The target is ectodysplasin-A isoform X1 from Petaurus breviceps papuanus.

Target sequence: MNPKVFKLHPRSGELEVLVDGTYFIYSQVEVYYINFTDFASYEVVVDEKPFLQCTRSIETGKTNYNTCYTAGVCLLRAHQKLAVKMVHADISINMSRHSTFFGAIRLGEAPAS

Starting minibinder sequence: MTVEVTVDDGVRRIELSYDKENKELRIILEFDTDDGRRRYTLDFPLEPGSPVEAVFVTANGAIELTLTVEDDD

Predicted starting complex, target first:
């Protein structure tokens, strides 16, 4: 019997943690500029509150796409949900790209002081 | 002494290993970026005793990993 630690909600893209803990959260998103805005940004949110933000500016001479990697450690309670949220509607995410992924690693119990 | 678990779909690799002497979890993330292939190595202090649980989510769904550190139960 292996209790699950994570539950992926495929339609919303939310990753639910099922166990209290300290979690390492990591993500990389390949963003494609639909137009030449000043920047492309996404957030990692915990229960709709921003936890991490990843921002890439327009690169001189290169406008096809960028990757944006971010990671952090976060204390999570059971049933909290992580999601990647685009900040701008004009920025597209291609989840099928090899450079786009999202994940979490439970490092330990919540009261590690 | 280390214990390892790897996900490798030919292009993206996640490697978890635990160093019992130093009590550190090593996470290796290796993947393609817009600047070429990158490898990130991260070390976290971690006491043994509980499995390290991880999930890796792509367009193809979630891949879950469990790294079990032997305690000589």
């Amino acid at each position: 019997m292996n209790p699950k630690v994570f539950k992926l909600h495929p339609r919303s893209g939310e990753l639910e943690v099922l166990v209290d803990g300290t979690y390492f959260i990591y993500s990389q998103v390949e963003v494609y500029y639909i137009n030449f805005t000043d920047f492309a940004s996404y957030e990692v949110v915990v229960d709709e509150k921003p936890f991490l933000q990843c921002t890439r500016s327009i690169e001189t001479g290169k406008t096809n796409y960028n990757t944006c990697y971010t990671a952090g450690v976060c204390l999570l309670r059971a049933h909290q949900k992580l999601a990647v949220k685009m900040v701008h509607a004009d920025i597209s995410i291609n989840m099928s790209r090899h450079s786009t992924f999202f994940g979490a690693i439970r490092l330990g119990e919540a009261p590690a002081s | 002494m280390t214990v390892e678990v790897t996900v490798d779909d030919g292009v993206r690799r996640i490697e978890l290993s635990y160093d019992k002497e130093n009590k550190e979890l090593r996470i290796i993330l290796e993947f393609d970026t817009d600047d070429g292939r990158r490898r990130y190595t991260l070390d976290f202090p971690l006491e043994p005793g509980s499995p390290v649980e991880a999930v890796f989510v792509t367009a193809n769904g979630a891949i879950e990993l469990t790294l079990t550190v032997e305690d000589d139960d």

All structures and binding outcomes described here come from computation, not from measurement.

## Mutant 1

What does Asp34→Tyr + Glu53→Ser do to the starting binder?

Predicted binding is stronger, and this mutant becomes the running best. In a binder loop, Asp34 forms a salt bridge with target Arg56. Tyr34 gives that up but lies against target Lys62, Thr63, Tyr65 and Asn66, keeping a backbone hydrogen bond to Thr67. On binder strand 5, Ser53 preserves the glutamate's contact with target Val5 and its backbone pairing with Arg106. The ring's broader footprint may explain the gain, though neither mutation is tested alone.

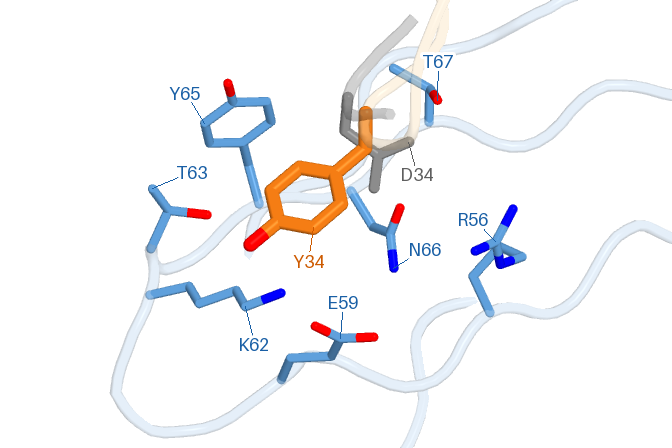
Asp34→Tyr, with the old side chain in gray, the new one in orange, and target residues including Arg56, Thr63, Tyr65 and Asn66 in blue. Only one of the repeated predictions is pictured each time, with dashes for its possible hydrogen bonds; the discussion ignores those that don't recur across predictions.

## Mutant 2

How does the running best respond to Asp32→Leu + Tyr34→His?

The mutant ranks lower and is set aside. On binder strand 3, Asp32 makes a backbone hydrogen bond to target Gln28, whereas Leu32 only grazes target Ser99. His34 stays against target Tyr65 and hydrogen-bonds to Asn66, but loses Lys62, Thr63 and the backbone bond to Thr67. The new bond probably cannot repay these losses.

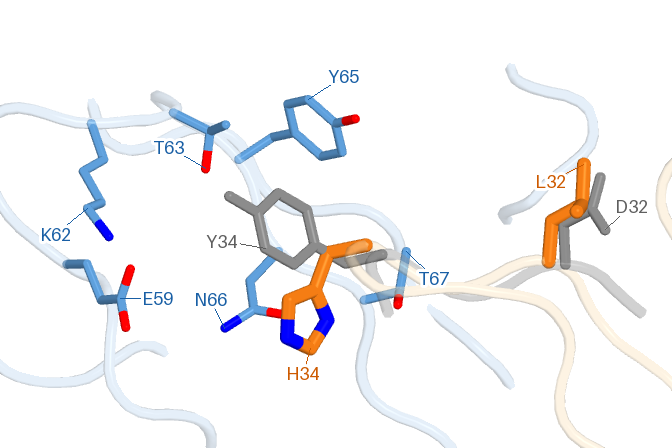
Asp32→Leu + Tyr34→His, with target Lys62, Thr63, Tyr65, Asn66 and Thr67.

## Mutant 3

Where does Phe31→Val + Thr58→Trp rank?

It ranks far lower. From binder strand 3, Phe31 spans target Gln28, Tyr69 and Phe101, while the short valine reaches only Phe101. On strand 5, Trp58 remains at the fringe of the interface, as the threonine is. The likely cost is removing a ring from an aromatic patch while adding bulk where it finds little to touch.

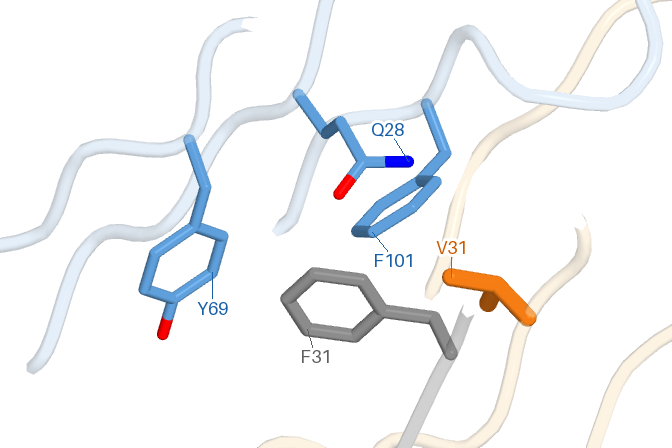
Phe31→Val beside target Gln28, Tyr69 and Phe101.

## Mutant 4

What follows from Val52→Trp + Ser53→Glu, both on binder strand 5?

Predicted binding is much weaker, and the mutant cannot be placed reliably on the target. In the running best, Val52 skims target Ile105 and Arg106, right beside the backbone bond from binder Ser53 to target Arg106. The starting design makes that same bond with Glu53, so suspicion falls more on the bulky tryptophan, although there are no dependable new contacts to confirm it.

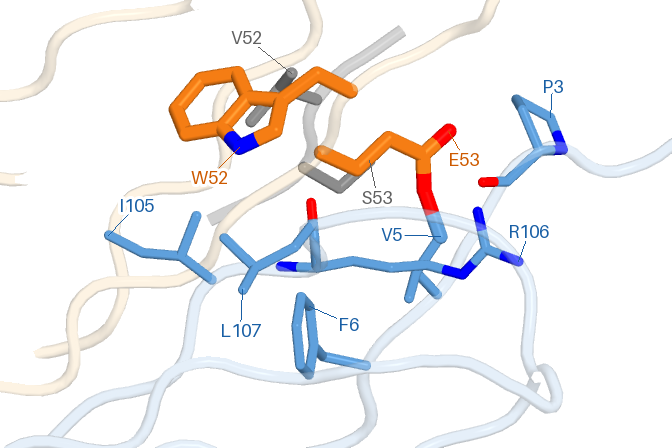
Val52→Trp + Ser53→Glu, with target Val5, Ile105 and Arg106.

## Mutant 5

Does Ile14→Val + Tyr34→Asp raise or lower the ranking?

The design ranks far lower, with no trustworthy bound arrangement. Ile14, on binder strand 2, rests against target Tyr26, and valine is a carbon shorter. Restoring Asp34 removes the ring that covers target Thr63 and Tyr65. Since the starting design docks with Asp34, the shortened residue 14, or the two changes together, may be responsible.

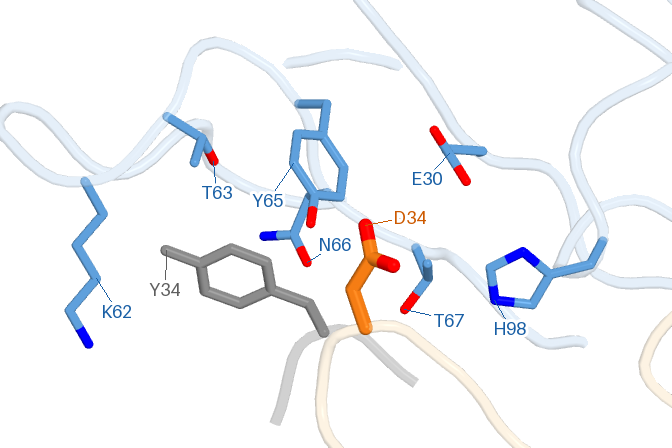
Tyr34→Asp laid onto the earlier design's pose, with target Lys62, Thr63, Tyr65, Asn66 and Thr67.

## Mutant 6

How does Leu16→Gln + Leu29→Tyr fare?

Predicted binding is far weaker, and the modelled complex is too uncertain to show new contacts. Leu16 on binder strand 2 normally meets target Ile105, and Leu29 on strand 3 sits among target Phe24, Tyr26 and Tyr69. Glutamine brings a polar amide to a greasy surface, and tyrosine may crowd the aromatic cluster. Either could upset the fit.

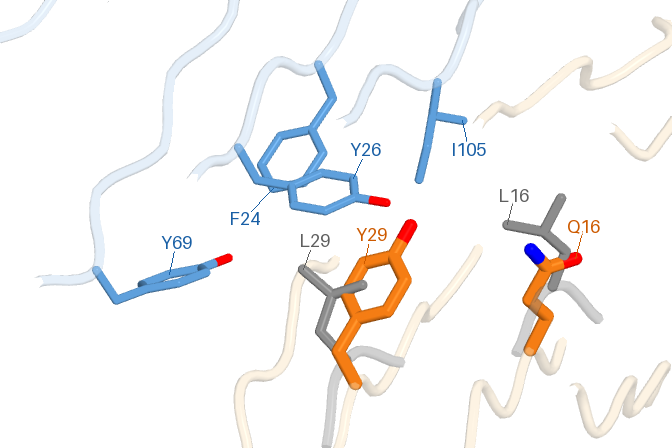
Leu16→Gln + Leu29→Tyr, with target Phe24, Tyr26, Tyr69 and Ile105.

## Mutant 7

What is the effect of Leu29→Val + Val55→Leu?

This pair ranks much lower. Binder Val29 has no lasting contact with the target aromatics that leucine reaches. On strand 5, Leu55 still touches target Phe6 and Leu15 and pairs with the Ala104 backbone, but loses valine's packing against Ala104 and its backbone bond to Tyr26. Binder Ala59 also leaves target Met95. Both mutations stay hydrophobic, which suggests that length and shape matter too.

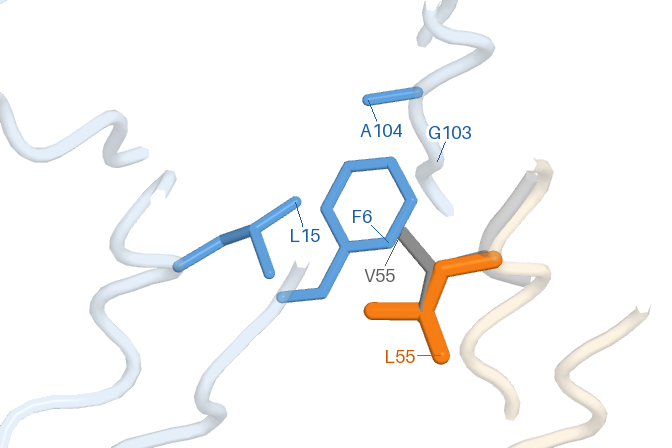
Val55→Leu among target Phe6, Leu15, Gly103 and Ala104.

## Mutant 8

How does Leu42→Tyr + Ala54→Val compare with the running best?

It ranks higher, and both mutations are carried forward. On binder strand 4, Tyr42 keeps leucine's contact with target Phe24 and adds a hydrogen bond to Tyr69. On strand 5, Val54 meets target Ile105 as alanine does, with more nonpolar surface to offer. Elsewhere, binder Asp35 gains a salt bridge to target Arg56, while binder Val55 and Val57 reach target Gly103 and Leu15, respectively. The pair appears to tighten an existing fit.

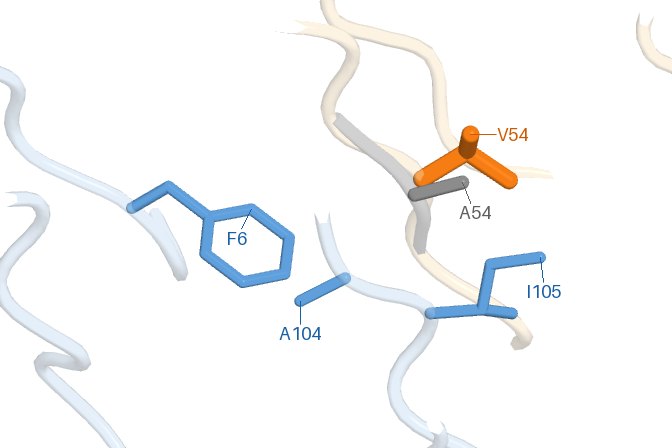
Ala54→Val near target Phe6, Ala104 and Ile105.

## Mutant 9

What happens with Val57→Ala + Glu64→Lys?

Predicted binding becomes much weaker. Ala57 on binder strand 5 retains the backbone bond with target Phe102, but loses valine's side-chain contacts with Leu8, Leu15 and Phe102. On strand 6, Lys64 hydrogen-bonds to the backbone of target Phe6, a residue the glutamate only brushes. Binder Asp35 loses its salt bridge to target Arg56. An added polar contact seems a poor trade for that bridge and the hydrophobic packing.

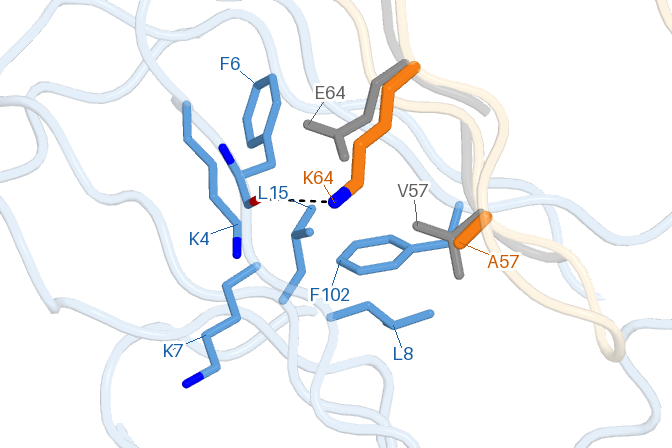
Val57→Ala + Glu64→Lys, with target Phe6, Leu8, Leu15 and Phe102.

## Mutant 10

Which way does Ile27→Trp + Ser53→Met move the design?

It ranks far lower. Trp27 on binder strand 3 adds target Tyr26 to isoleucine's partners, Phe24 and Ile105, and binder Met53 extends to target Asn2 and Pro3. Binder Leu29 and Tyr34 also gain contacts. However, binder Arg12 loses its hold on target His98 and Phe101. The larger side chains may change how the binder sits, so added contacts need not mean a better fit.

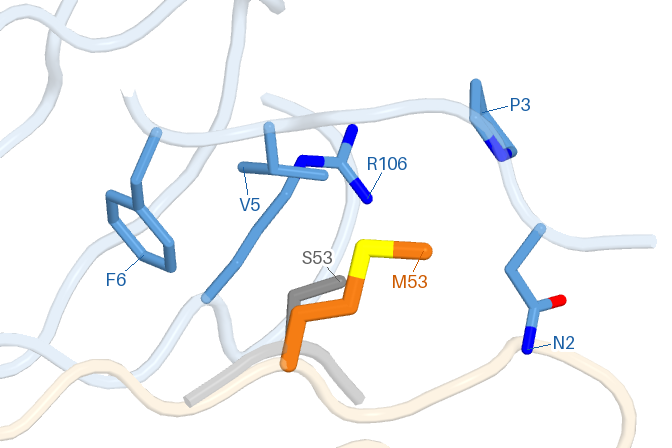
Ser53→Met alongside target Asn2, Pro3, Val5 and Arg106.

## Mutant 11

Is predicted binding stronger or weaker with Val52→Ala + Ala62→Asp?

It is predicted to be weaker. Binder residue 52 stays marginal to the interface. On strand 6, Asp62 touches target Leu8 just as alanine does, but puts a charge against hydrocarbon, which is probably unfavorable. Binder Glu64 gains a hydrogen bond to the backbone of target Val5, while binder Arg12 loses its bond to the backbone of target His98.

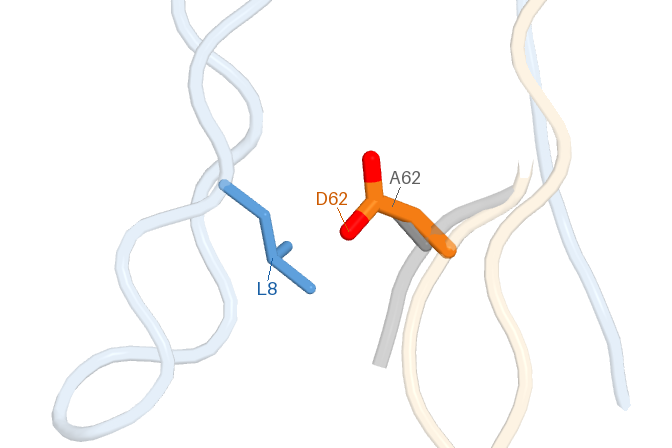
Ala62→Asp next to target Leu8.

## Mutant 12

What comes of Ile14→Tyr + Leu46→Tyr?

The mutant ranks much lower. Binder Tyr14 keeps the contact with target Tyr26 and adds a hydrogen bond to it. In a binder loop, Tyr46 lacks even leucine's faint contact with target Leu107. Binder Glu64 gains bonds to the target backbone at Val5 and Phe6, while binder Arg12 no longer lies against target His98. These contacts do not explain so large a drop.

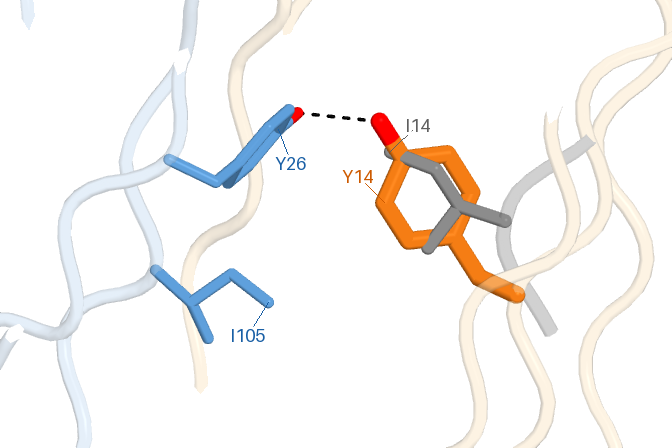
Ile14→Tyr with target Tyr26 and Ile105.

## Mutant 13

How does Phe31→Tyr + Glu64→Phe affect the binder?

Predicted binding is far weaker. Binder Tyr31 hydrogen-bonds to target Gln28 but leaves Tyr69, and binder Phe64 settles against target Phe6. The whole binder shifts, separating its Arg12 from target Phe101 and its Ile14 from target Tyr26, and breaking its Asp32 backbone bond to target Gln28. Making room for the hydroxyl, the new ring or both may displace the rest of the interface.

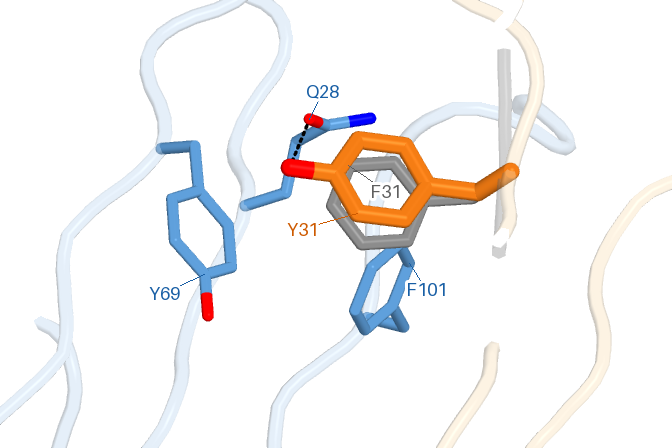
Phe31→Tyr beside target Gln28, Tyr69 and Phe101.

## Mutant 14

Where does Leu29→Glu + Phe31→Met stand against the running best?

It ranks lower. Binder Glu29 hydrogen-bonds to target Tyr69 and still touches Tyr26, but loses Phe24. Binder Met31 holds target Tyr69 and Phe101 but not Gln28, and the salt bridge from binder Asp35 to target Arg56 disappears. Methionine may only partly replace the ring, and a carboxylate among aromatics probably pays a price for shedding water.

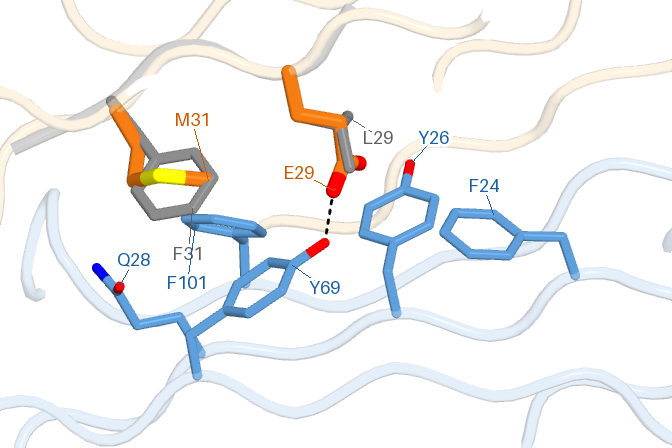
Leu29→Glu + Phe31→Met, with target Phe24, Tyr26, Gln28, Tyr69 and Phe101.

## Mutant 15

What does Arg12→Val + Phe56→Leu do to predicted binding?

Predicted binding is stronger, making this the running best. On binder strand 2, Val12 keeps target Phe101 but gives up arginine's contact and hydrogen bond with His98. On strand 5, Leu56 keeps target Tyr26 and releases Phe101. Binder Val11 now reaches target Ser99 and Phe101, and binder Tyr34 gains contact with target Thr63, though binder Val57 and Ala59 lose some packing. Smaller side chains may let the binder settle around target Phe101, but the mixed contacts leave the cause uncertain.

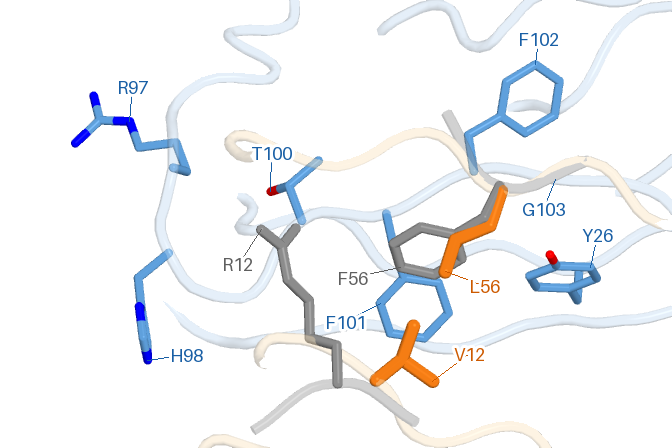
Arg12→Val + Phe56→Leu, with target Tyr26, His98 and Phe101.

## Mutant 16

How does the design rank with Ser53→Gly + Thr58→Ile?

It ranks lower. Binder Gly53 keeps the backbone bond with target Arg106 but loses Val5. Binder Thr58 by now rests against target Phe101, which Ile58 hardly reaches. Binder Pro51, Leu56 and Val57 gain contacts, while those just acquired by Val11 and Tyr34 vanish. Glycine's flexibility may also loosen the strand that pairs with the target.

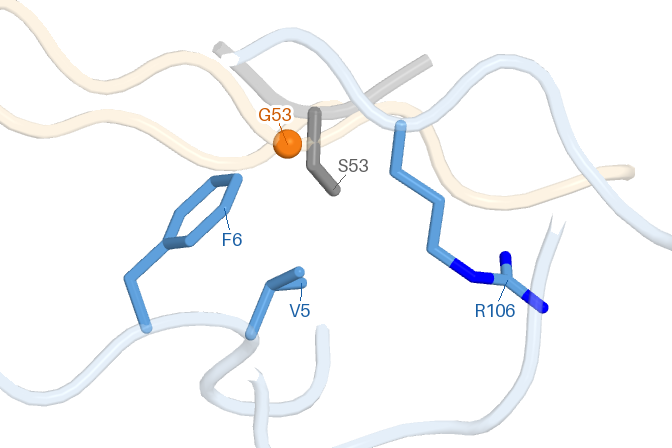
Ser53→Gly near target Val5, Phe6 and Arg106.

## Mutant 17

What results from Leu29→Met + Phe44→Leu?

Predicted binding is weaker, so neither mutation is kept. Binder Met29 retains target Phe24 and Tyr26 but loses Tyr69. On binder strand 4, Leu44 meets target Phe24, Val73 and Leu107, as phenylalanine does. Binder Leu46 and Leu56 gain contacts, but Val11 and Thr58 come away from target Phe101. Poorer coverage of the target's aromatic residues is a plausible cause.

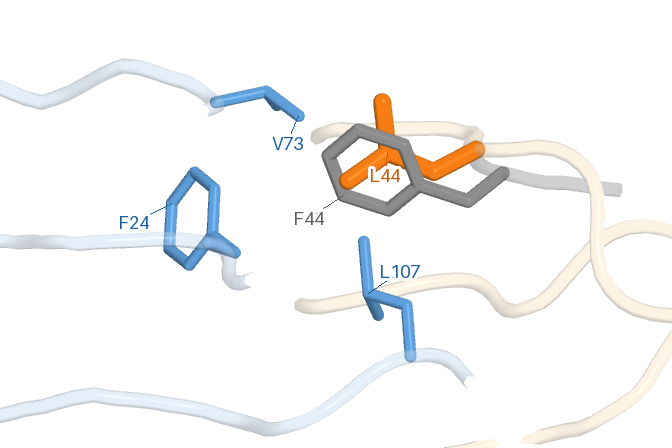
Phe44→Leu against target Phe24, Val73 and Leu107.

## What the target wants

The best design overall is mutant 15, which ranks far higher than the start and has a confidently predicted interface. It carries Arg12→Val + Asp34→Tyr + Leu42→Tyr + Glu53→Ser + Ala54→Val + Phe56→Leu.

Final sequence: MTVEVTVDDGVVRIELSYDKENKELRIILEFDTYDGRRRYTYDFPLEPGSPVSVVLVTANGAIELTLTVEDDD

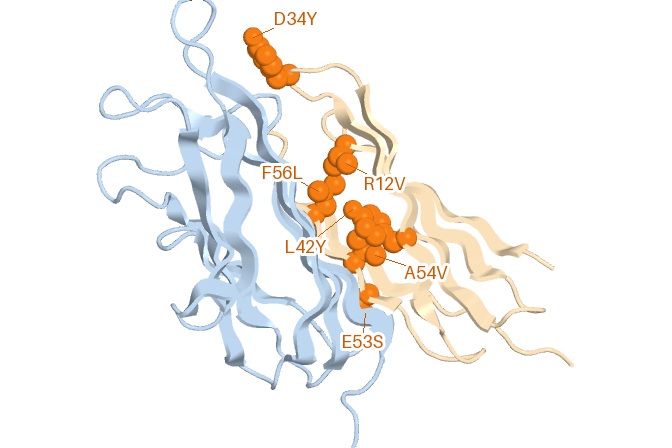
The whole final complex, with the target in pale blue, the binder in pale orange and side chains that differ from the start as orange spheres.

Because the mutations come in pairs, preferences at single positions are inferences. The predictions favor a binder strand whose residues 53, 55 and 57 pair with the target backbone at Arg106, Ala104 and Phe102. Compact side chains suit it: serine at 53, and valines at 54, 55 and 57 to cover target Ile105, Phe6, Leu15 and Leu8.

They also favor a close, largely nonpolar fit over target Phe24, Tyr26, Tyr69 and Phe101. Binder Leu29 and Phe31 lie at its center, and every mutant replacing either ranks lower. Around them sit binder Val12, Ile14, Ile27, Phe44 and Leu56, with Tyr42 offering both a ring and a hydrogen bond. In the binder loop, the favored arrangement has Tyr34 along target Thr63, Tyr65 and Asn66, and binder Asp35 paired with target Arg56.

The predictions disfavor trimming binder residues 29, 31 or 57, enlarging 14, 27, 52 or 55, and putting polar or charged groups against nonpolar surface at 16, 29 or 62. An extra hydrogen bond or a bigger side chain is no guarantee of stronger predicted binding, especially when the surrounding fit is disturbed.